# A nanobody against probable chorismate pyruvate-lyase

The target is probable chorismate pyruvate-lyase from Alteromonadaceae.

Target sequence: MSLATEFPLTLDTQWFSPQAGAIPDFHLKNWLLDTGSLTERLQSHCRDFRVQVLSQQQAELMSNEQQLMDSDCSYVVREVLLYGEQNPWVFARSLLPETLCEGEHMGLSSLGNKPLGSLIFNDPRFIRQPFQITRIDGDNKLYQQLELSTDQPLWGRRSVFLFQEWKLMVSEVFLPQSPAYKLMGRKA

Starting nanobody, numbered sequentially along the chain: EVQLLESGGGEVQPGGSLRLSCAASGFTLSLLLMSWYRQAPGKQREWVSTILLRRFIKYAESVKGRFTISRDNAKNTLYLQMSSLRAEDTAVYYCAKLKGAGDIDEDPSLAPQYWGQGTLVTVKP

Predicted structure:
Amino acid sequence: MSLATEFPLTLDTQWFSPQAGAIPDFHLKNWLLDTGSLTERLQSHCRDFRVQVLSQQQAELMSNEQQLMDSDCSYVVREVLLYGEQNPWVFARSLLPETLCEGEHMGLSSLGNKPLGSLIFNDPRFIRQPFQITRIDGDNKLYQQLELSTDQPLWGRRSVFLFQEWKLMVSEVFLPQSPAYKLMGRKA
Amino acid sequence: EVQLLESGGGEVQPGGSLRLSCAASGFTLSLLLMSWYRQAPGKQREWVSTILLRRFIKYAESVKGRFTISRDNAKNTLYLQMSSLRAEDTAVYYCAKLKGAGDIDEDPSLAPQYWGQGTLVTVKP
């Protein structure tokens, strides 16, 4: 009964820099550390790509995010699910400075179901900082919050982006049905 | 293969309750848009409710406060708890898996991709 999910969700996990041997699988490593547009890569793996916004609202950052972001700035936290072939592939959480969202030229406050990554990746004024990655085990609150039906470990990544005086953060967790995980014997 | 199998329909007196079930096979319900629809005799099929997560649920105005959609991921089953039933709730009820396009907040009746066979609910006059 008390399992109702409150948004924004709690992505409370430990983040670390990628190092040799940290990622157990070459296929997964290729997805996690891909410096290209994740949105475009996901779109290339399906005919039907959709974004479902879970929440987009001002909210306080988690402590593991605050250390990387500006402390005297208010943030809009945007959380979405990315679907390919109608399967949930990615949970994404973005931290967007509120003053940046107010700019008309960016369109961030009115983004809706449009993928944020396309806006950021195709604009050279956004400077991506190095990835951090995480492994999320089945006892993490995110499993209950997303009501996942499996306890398999999930992998995620995040980057800070620099844009003028602002910092943004984008975090992406690959969900069980994502093409980032090998599924032996599975045929599409 | 994808299959949706509804059950739990039957006859009930006005003001009564029923719980409908929809067993899914061939896919996992987790994080998918799932809906109930109903079709009364001589009428078009109409949307009843859609669920993504417990905090992400929409209902048709005619059933708000009386019907509760839920799911049990361990059983891969969608539910519709119906209470305070009225004669106008008499219909065949269908479970549907939605194509996940669009904004559930603006159009919770997104086009169904797969349908179940339906289960009949009759509320006596």
């Amino acid at each position: 009964m008390s399992l109702a999910t409150e948004f924004p969700l709690t992505l409370d996990t430990q983040w670390f820099s990628p190092q040799a041997g940290a990622i157990p699988d070459f296929h997964l490593k290729n997805w996690l550390l891909d410096t290209g547009s994740l949105t475009e890569r996901l779109q290339s793996h399906c005919r039907d790509f959709r974004v479902q916004v879970l929440s987009q609202q001002q909210a306080e950052l988690m402590s593991n995010e605050q250390q990387l972001m500006d402390s005297d700035c208010s943030y809009v936290v945007r959380e979405v699910l990315l679907y390919g072939e109608q399967n949930p592939w990615v949970f994404a959480r973005s931290l967007l400075p509120e003053t940046l969202c107010e700019g008309e030229h960016m369109g961030l406050s009115s983004l809706g179901n449009k993928p944020l990554g396309s806006l950021i990746f195709n604009d050279p004024r956004f400077i991506r900082q190095p990835f951090q990655i995480t492994r999320i085990d089945g006892d993490n609150k995110l499993y209950q919050q997303l009501e996942l039906s499996t306890d398999q470990p999930l992998w995620g990544r995040r980057s800070v982006f620099l844009f003028q005086e602002w910092k943004l953060m984008v975090s992406e967790v690959f969900l069980p049905q994502s093409p980032a995980y090998k599924l032996m014997g599975r045929k599409a | 293969e994808v299959q949706l199998l509804e059950s739990g329909g039957g006859e009930v007196q006005p003001g009564g309750s029923l719980r409908l079930s929809c067993a899914a096979s061939g896919f996992t319900l987790s994080l998918l848009l799932m809906s109930w629809y109903r079709q009364a005799p001589g009428k078009q099929r109409e949307w009843v409710s859609t669920i993504l997560l417990r905090r992400f649920i929409k209902y048709a105005e005619s059933v708000k406060g009386r019907f509760t959609i839920s799911r049990d991921n361990a059983k891969n089953t969608l539910y519709l708890q119906m209470s305070s039933l009225r004669a106008e709730d008499t219909a065949v009820y269908y479970c549907a898996k939605l194509k996940g396009a669009g904004d559930i907040d603006e159009d919770p009746s997104l086009a169904p991709q797969y349908w179940g066979q339906g289960t009949l609910v009759t509320v006596k006059p």

All structures and binding outcomes here are computed rather than measured.

## CDR1, CDR2 and the surface around target E147

Which better describes the L31Y/L53I/G100Y/I104Q mutant: a stronger predicted binder than its parent, the starting design, or a weaker one?

Prediction: A far weaker one. Binder Y31 keeps leucine's backbone hydrogen bond to target Y83, but it and I53 stop packing against target L146. The pose shifts, and binder S30 and N73 lose their hydrogen bonds to the backbone of target E147. Tyrosine may be too bulky here.

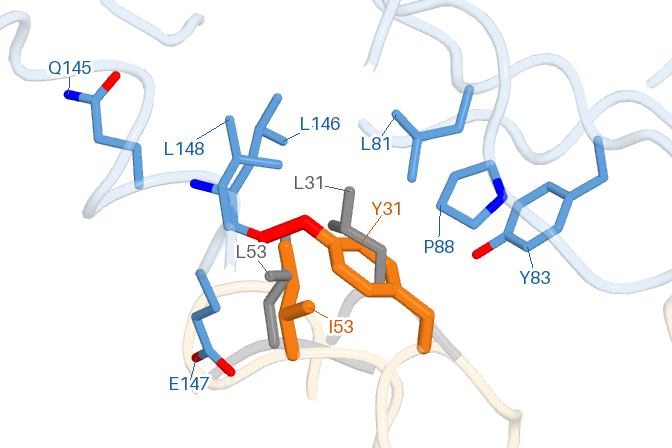
L31Y and L53I, with old side chains gray, new ones orange, and target residues including Y83, L146 and E147 blue. Only one of the repeated predictions is pictured each time, with dashes for its possible hydrogen bonds; the text follows the consensus of the predictions, so the two can differ.

Is L31W/L33S/F56M/K99E expected to improve binding, or is it a liability?

Prediction: It's a serious liability. The mutant cannot be placed reliably on the target. In the parent, L31 nestles against target P88, L146 and L148, a nonpolar patch that tryptophan might overfill, though any of the substitutions could be responsible.

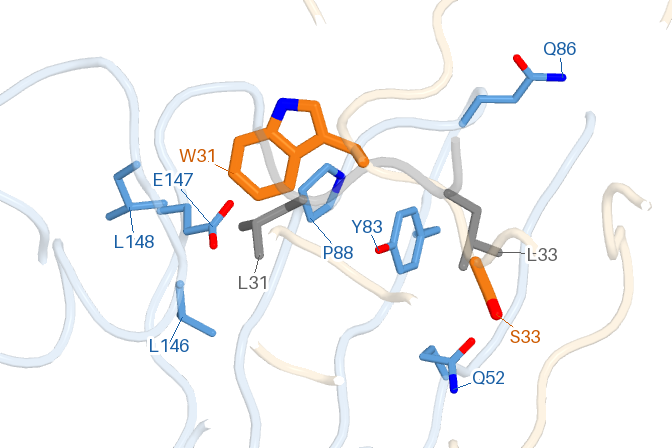
L31W and L33S, with target Q52, Y83, P88 and L146.

With S30L/L53H, does the modelled binder become less sticky toward the target?

Prediction: Yes, much less sticky. No dependable pose emerges. Leucine lacks the hydroxyl that lets binder S30 bond to the target backbone, while histidine puts a polar ring where binder L53 meets target L146 and E147. Either could be costly.

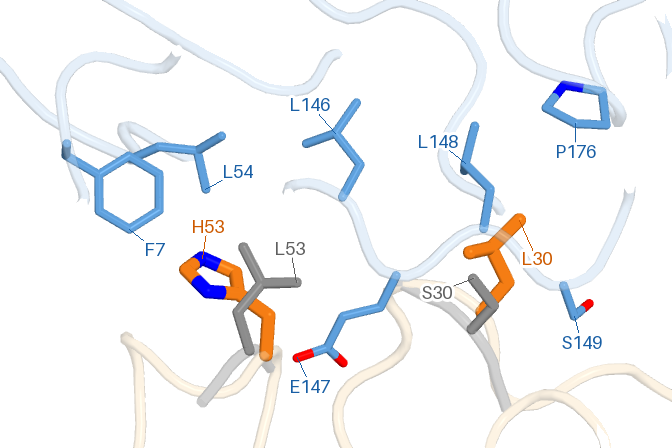
S30L and L53H, with target F7, L146, E147 and L148.

Is the L52I/L53K/G100L/A101D mutant predicted to be an improvement on the parent?

Prediction: No, a large step backward. Its placement is uncertain, so we can reason only from the parent, where L52 rests against target Q52 and A101 against target R50. Aspartate might seem a natural partner for that arginine, but it does not rescue this combination. Lysine at binder position 53 may bring unwelcome charge beside target L146.

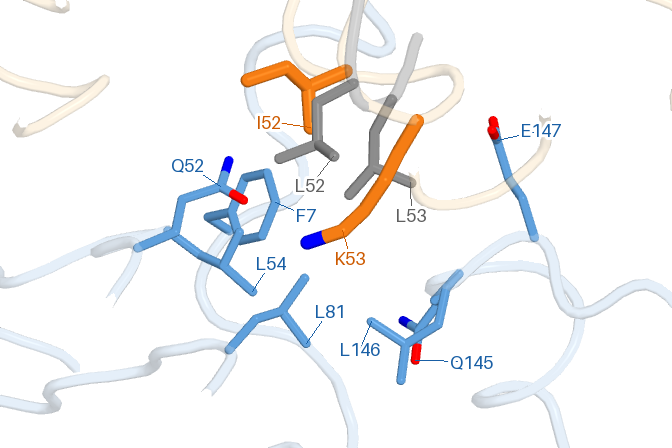
L52I and L53K, with target Q52, L146 and E147.

Would T28R/L31Y/A101S/G102P be worth keeping for predicted binding?

Prediction: No, binding declines. Binder Y31 adds hydrogen bonds to the target backbone at L146 and E147, and binder S101 bonds to target N113, while the new arginine and proline make little or no contact. Yet, as in the earlier L31Y mutant, the pose shifts and binder S30 and N73 release target E147. The new bonds apparently do not repay those lost.

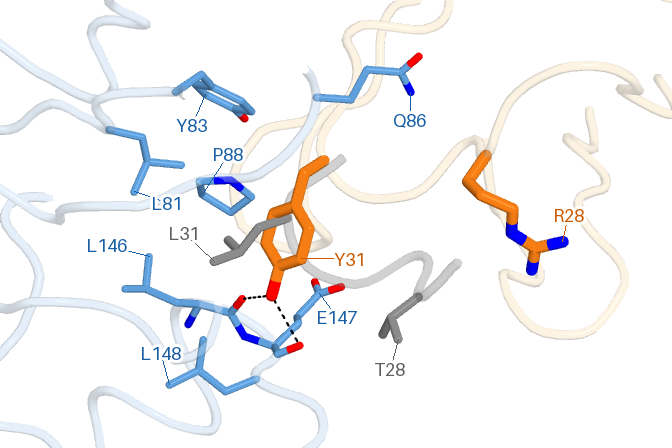
T28R and L31Y, with target Y83, P88, L146 and E147.

What does S30G/G102V/E106D/Q113E do to the computed strength of the complex?

Prediction: Weakens it greatly. There is no trustworthy pose to inspect. Glycine removes the hydrogen-bonding side chain of binder S30, and Q113E alters a partner of target Q86, so polar contacts may suffer in both places.

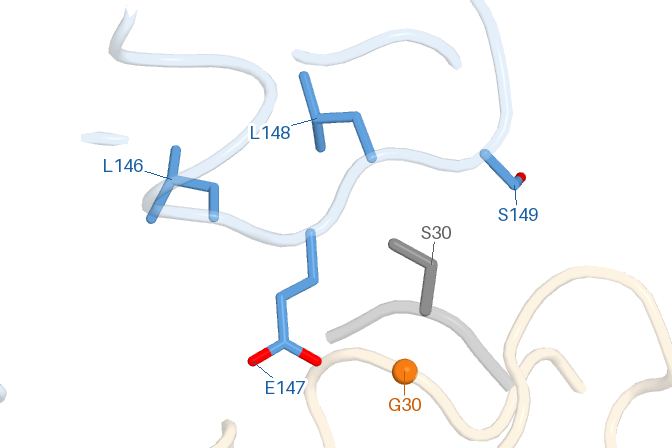
S30G, with target L146, E147, L148 and S149.

## Around target Q52 and F7

Is the L33A/L52V mutant a stronger predicted binder than the parent, or a weaker one?

Prediction: A far weaker one. In the parent, L52 lies against target Q52 and L33 just grazes it. Both replacements stay nonpolar but are shorter, and the mutant finds no convincing pose. Such modest contacts hardly explain the loss; perhaps these leucines also support the binding loops.

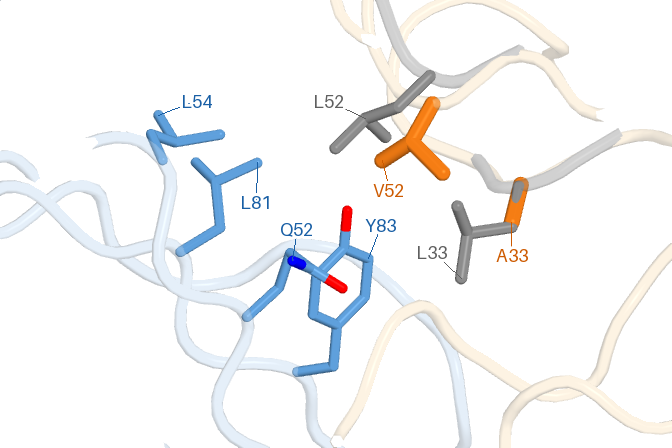
L33A and L52V laid onto the parent's pose, with target Q52, L54, L81 and Y83.

Should we expect S30H/L53N/G100Y/A101E to improve binding, or to be a liability?

Prediction: It's a major liability. The binding geometry is unresolved. Once again the binder gives up both the small S30 and the nonpolar L53 beside target E147, a plausible cause, although the CDR3 substitutions may contribute.

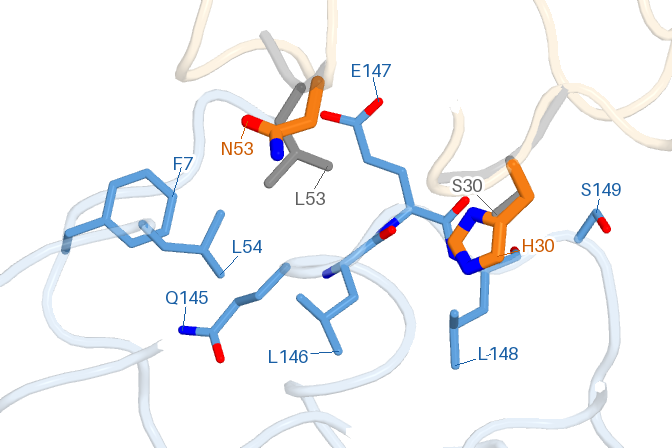
S30H and L53N laid onto the parent's pose, with target L146, E147 and L148.

Does F56L/G102V make the modelled binder less sticky?

Prediction: No, about equally sticky. Binder L56 retains phenylalanine's contacts with target F7 and L54 while losing Q52, and binder V102 only brushes the target. This hydrophobic patch seems not to require an aromatic partner. The starting design remains the parent.

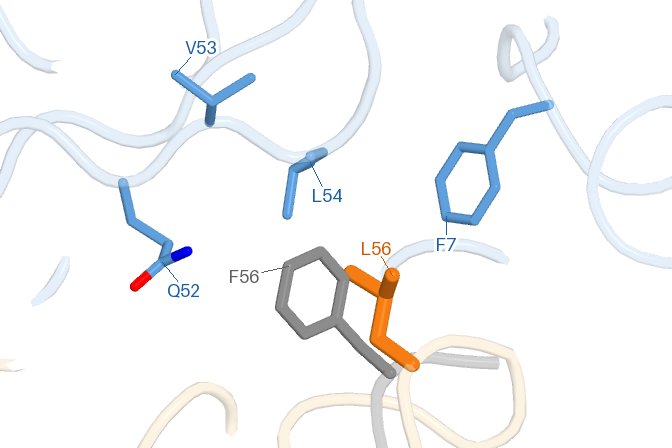
F56L, with target F7, Q52, V53 and L54.

## CDR3 and the surface around target R50 and Q86

Is the L32K/A101G mutant predicted to improve on the parent?

Prediction: Yes, an improvement, and it becomes the parent. Where binder A101 leaned on target R50, G101 makes backbone hydrogen bonds to target Q52 and N113. Glycine's flexibility may let the loop approach more closely. Binder K32 only skims the area around target Q86 and N87, whose polarity may suit lysine better than leucine. Either substitution could supply the gain.

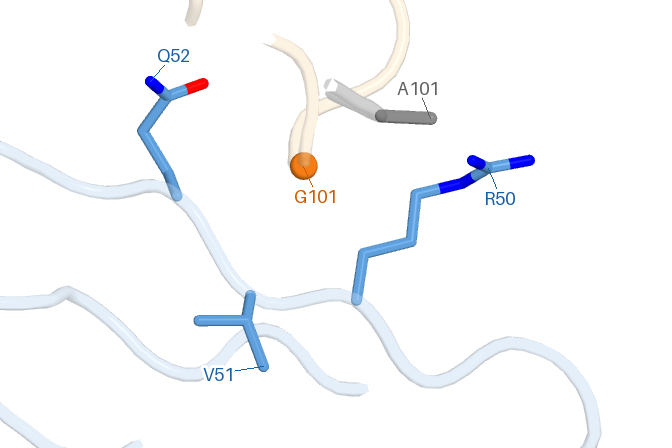
A101G, with the old binder laid onto the new pose beside target R50, V51 and Q52.

If F56L/G100I were adopted, would it be worth keeping for predicted binding?

Prediction: Yes, binding improves, and both substitutions carry forward. Binder G100 hardly engaged the target, whereas I100 fits against target R50 and Y83 and makes a backbone hydrogen bond to Q86. Arginine's carbon chain and tyrosine's ring both offer surface to a nonpolar side chain. Since binder L56 simply preserves its contacts, isoleucine is the likelier contributor, though it is not tested alone.

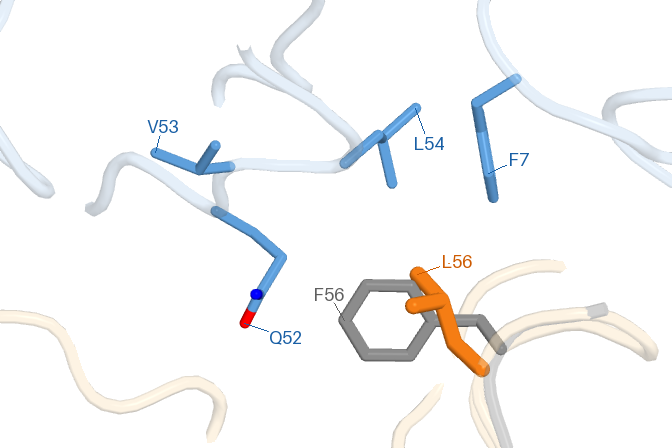
F56L beside target F7, Q52 and L54.

What does L56E/G101Y do to the computed strength of the complex?

Prediction: Weakens it. Binder E56 loses target F7 and scarcely reaches L54, as we might expect of a charge facing hydrophobic side chains. Binder Y101 adds bulk but makes only glancing contact around target R50 and N113, apparently offering no compensation.

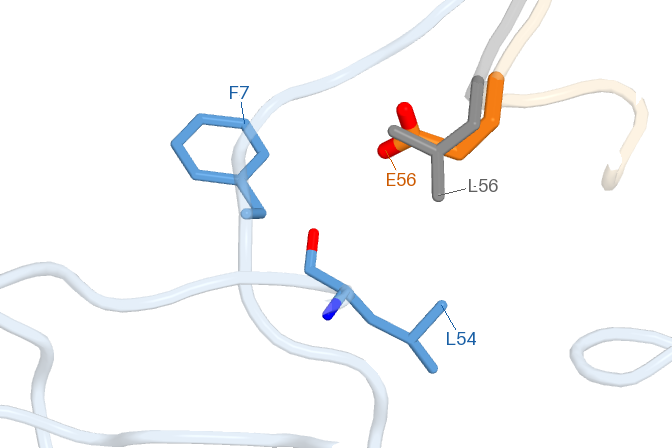
L56E, with target F7 and L54.

Which better describes K32R/L53Q: a stronger predicted binder than the parent, or a weaker one?

Prediction: A far weaker one. Binder R32 gains hydrogen bonds to target Q86, N87 and Q177, and binder Q53 bonds to the backbone of target Q145. However, leucine's packing against target L146 and E147 disappears. That packing may be worth more than polar bonds that must compete with water.

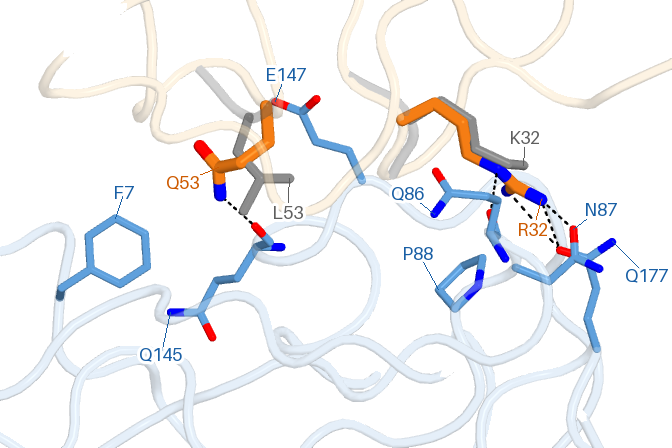
K32R and L53Q, with target Q86, N87, Q145, E147 and Q177.

Is G102V/P108S/S109L/P112A expected to improve binding, or is it a liability?

Prediction: It improves binding, and this mutant becomes the parent. Binder position 102, previously without a lasting contact, now makes a backbone hydrogen bond to target Q52. Binder L33 replaces L52 against that glutamine, and binder K97 bonds to target Q86. The other substituted residues form no stable contacts but may reshape CDR3. G102V brought no net gain alongside F56L earlier, so the surrounding loop probably matters.

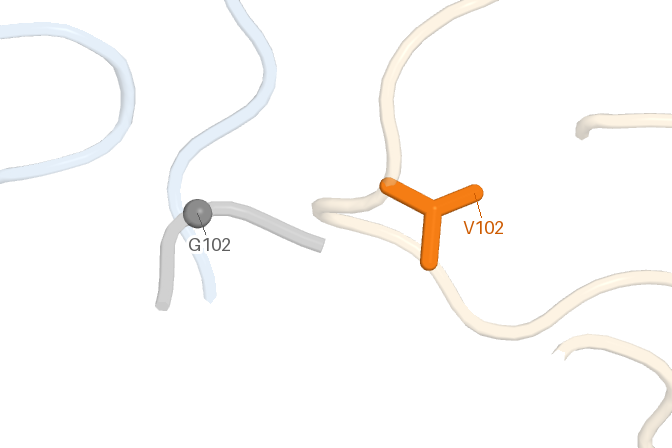
G102V, with the old binder laid onto the new pose and no target residue near enough to draw.

With S30T/K32N/L56F/I100G, does the modelled binder become less sticky?

Prediction: Yes, much less sticky. Binder G100 loses isoleucine's packing against target R50, Y83 and Q86, along with its backbone hydrogen bonds. Binder T30 touches target L148 but gives up serine's bond to E147. Contacts at binder positions 32 and 56 change little, making positions 30 and 100 the main suspects.

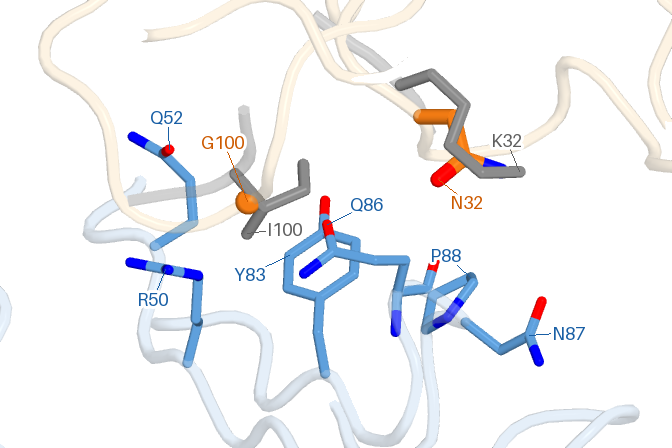
I100G and K32N, with target R50, Y83, Q86 and P88.

## What the target wants

The best design carries L32K, F56L, G100I, A101G, G102V, P108S, S109L and P112A. It is predicted to bind far better than the starting nanobody, with a confidently modelled interface.

Final sequence: EVQLLESGGGEVQPGGSLRLSCAASGFTLSLKLMSWYRQAPGKQREWVSTILLRRLIKYAESVKGRFTISRDNAKNTLYLQMSSLRAEDTAVYYCAKLKIGVDIDEDSLLAAQYWGQGTLVTVKP

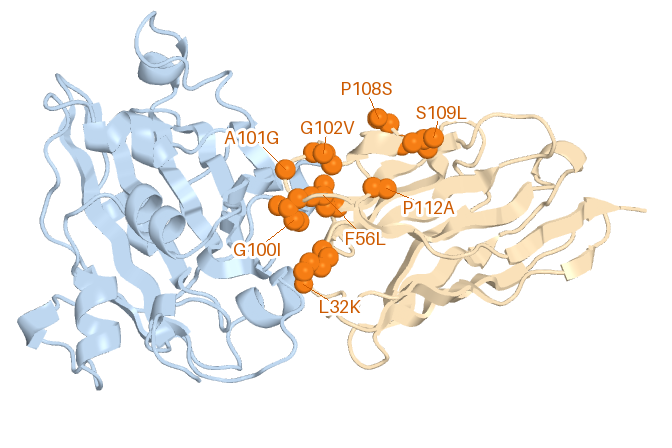
The final complex, with the target pale blue, the binder pale orange and side chains that differ from the start as orange spheres.

The predictions favor a binder anchored on target E147, with binder S30 and N73 hydrogen-bonding to its backbone and binder R54 forming a salt bridge. Nearby, they favor leucine at binder positions 31 and 53. Binder R55 pairs with target E6, and position 56 suits a hydrophobic residue, leucine or phenylalanine, against target F7 and L54.

In CDR3, the predictions favor nonpolar I100 against target R50, Y83 and Q86, followed by flexible G101 and compact V102, whose backbones bond to target Q52.

They disfavor replacing binder S30 or L53, placing large aromatics at position 31, shortening L33 and L52 together, or putting a negative charge at position 56. These lessons are inferred from grouped substitutions, but they suggest that extra hydrogen bonds are a poor trade for the fit around target L146 and E147.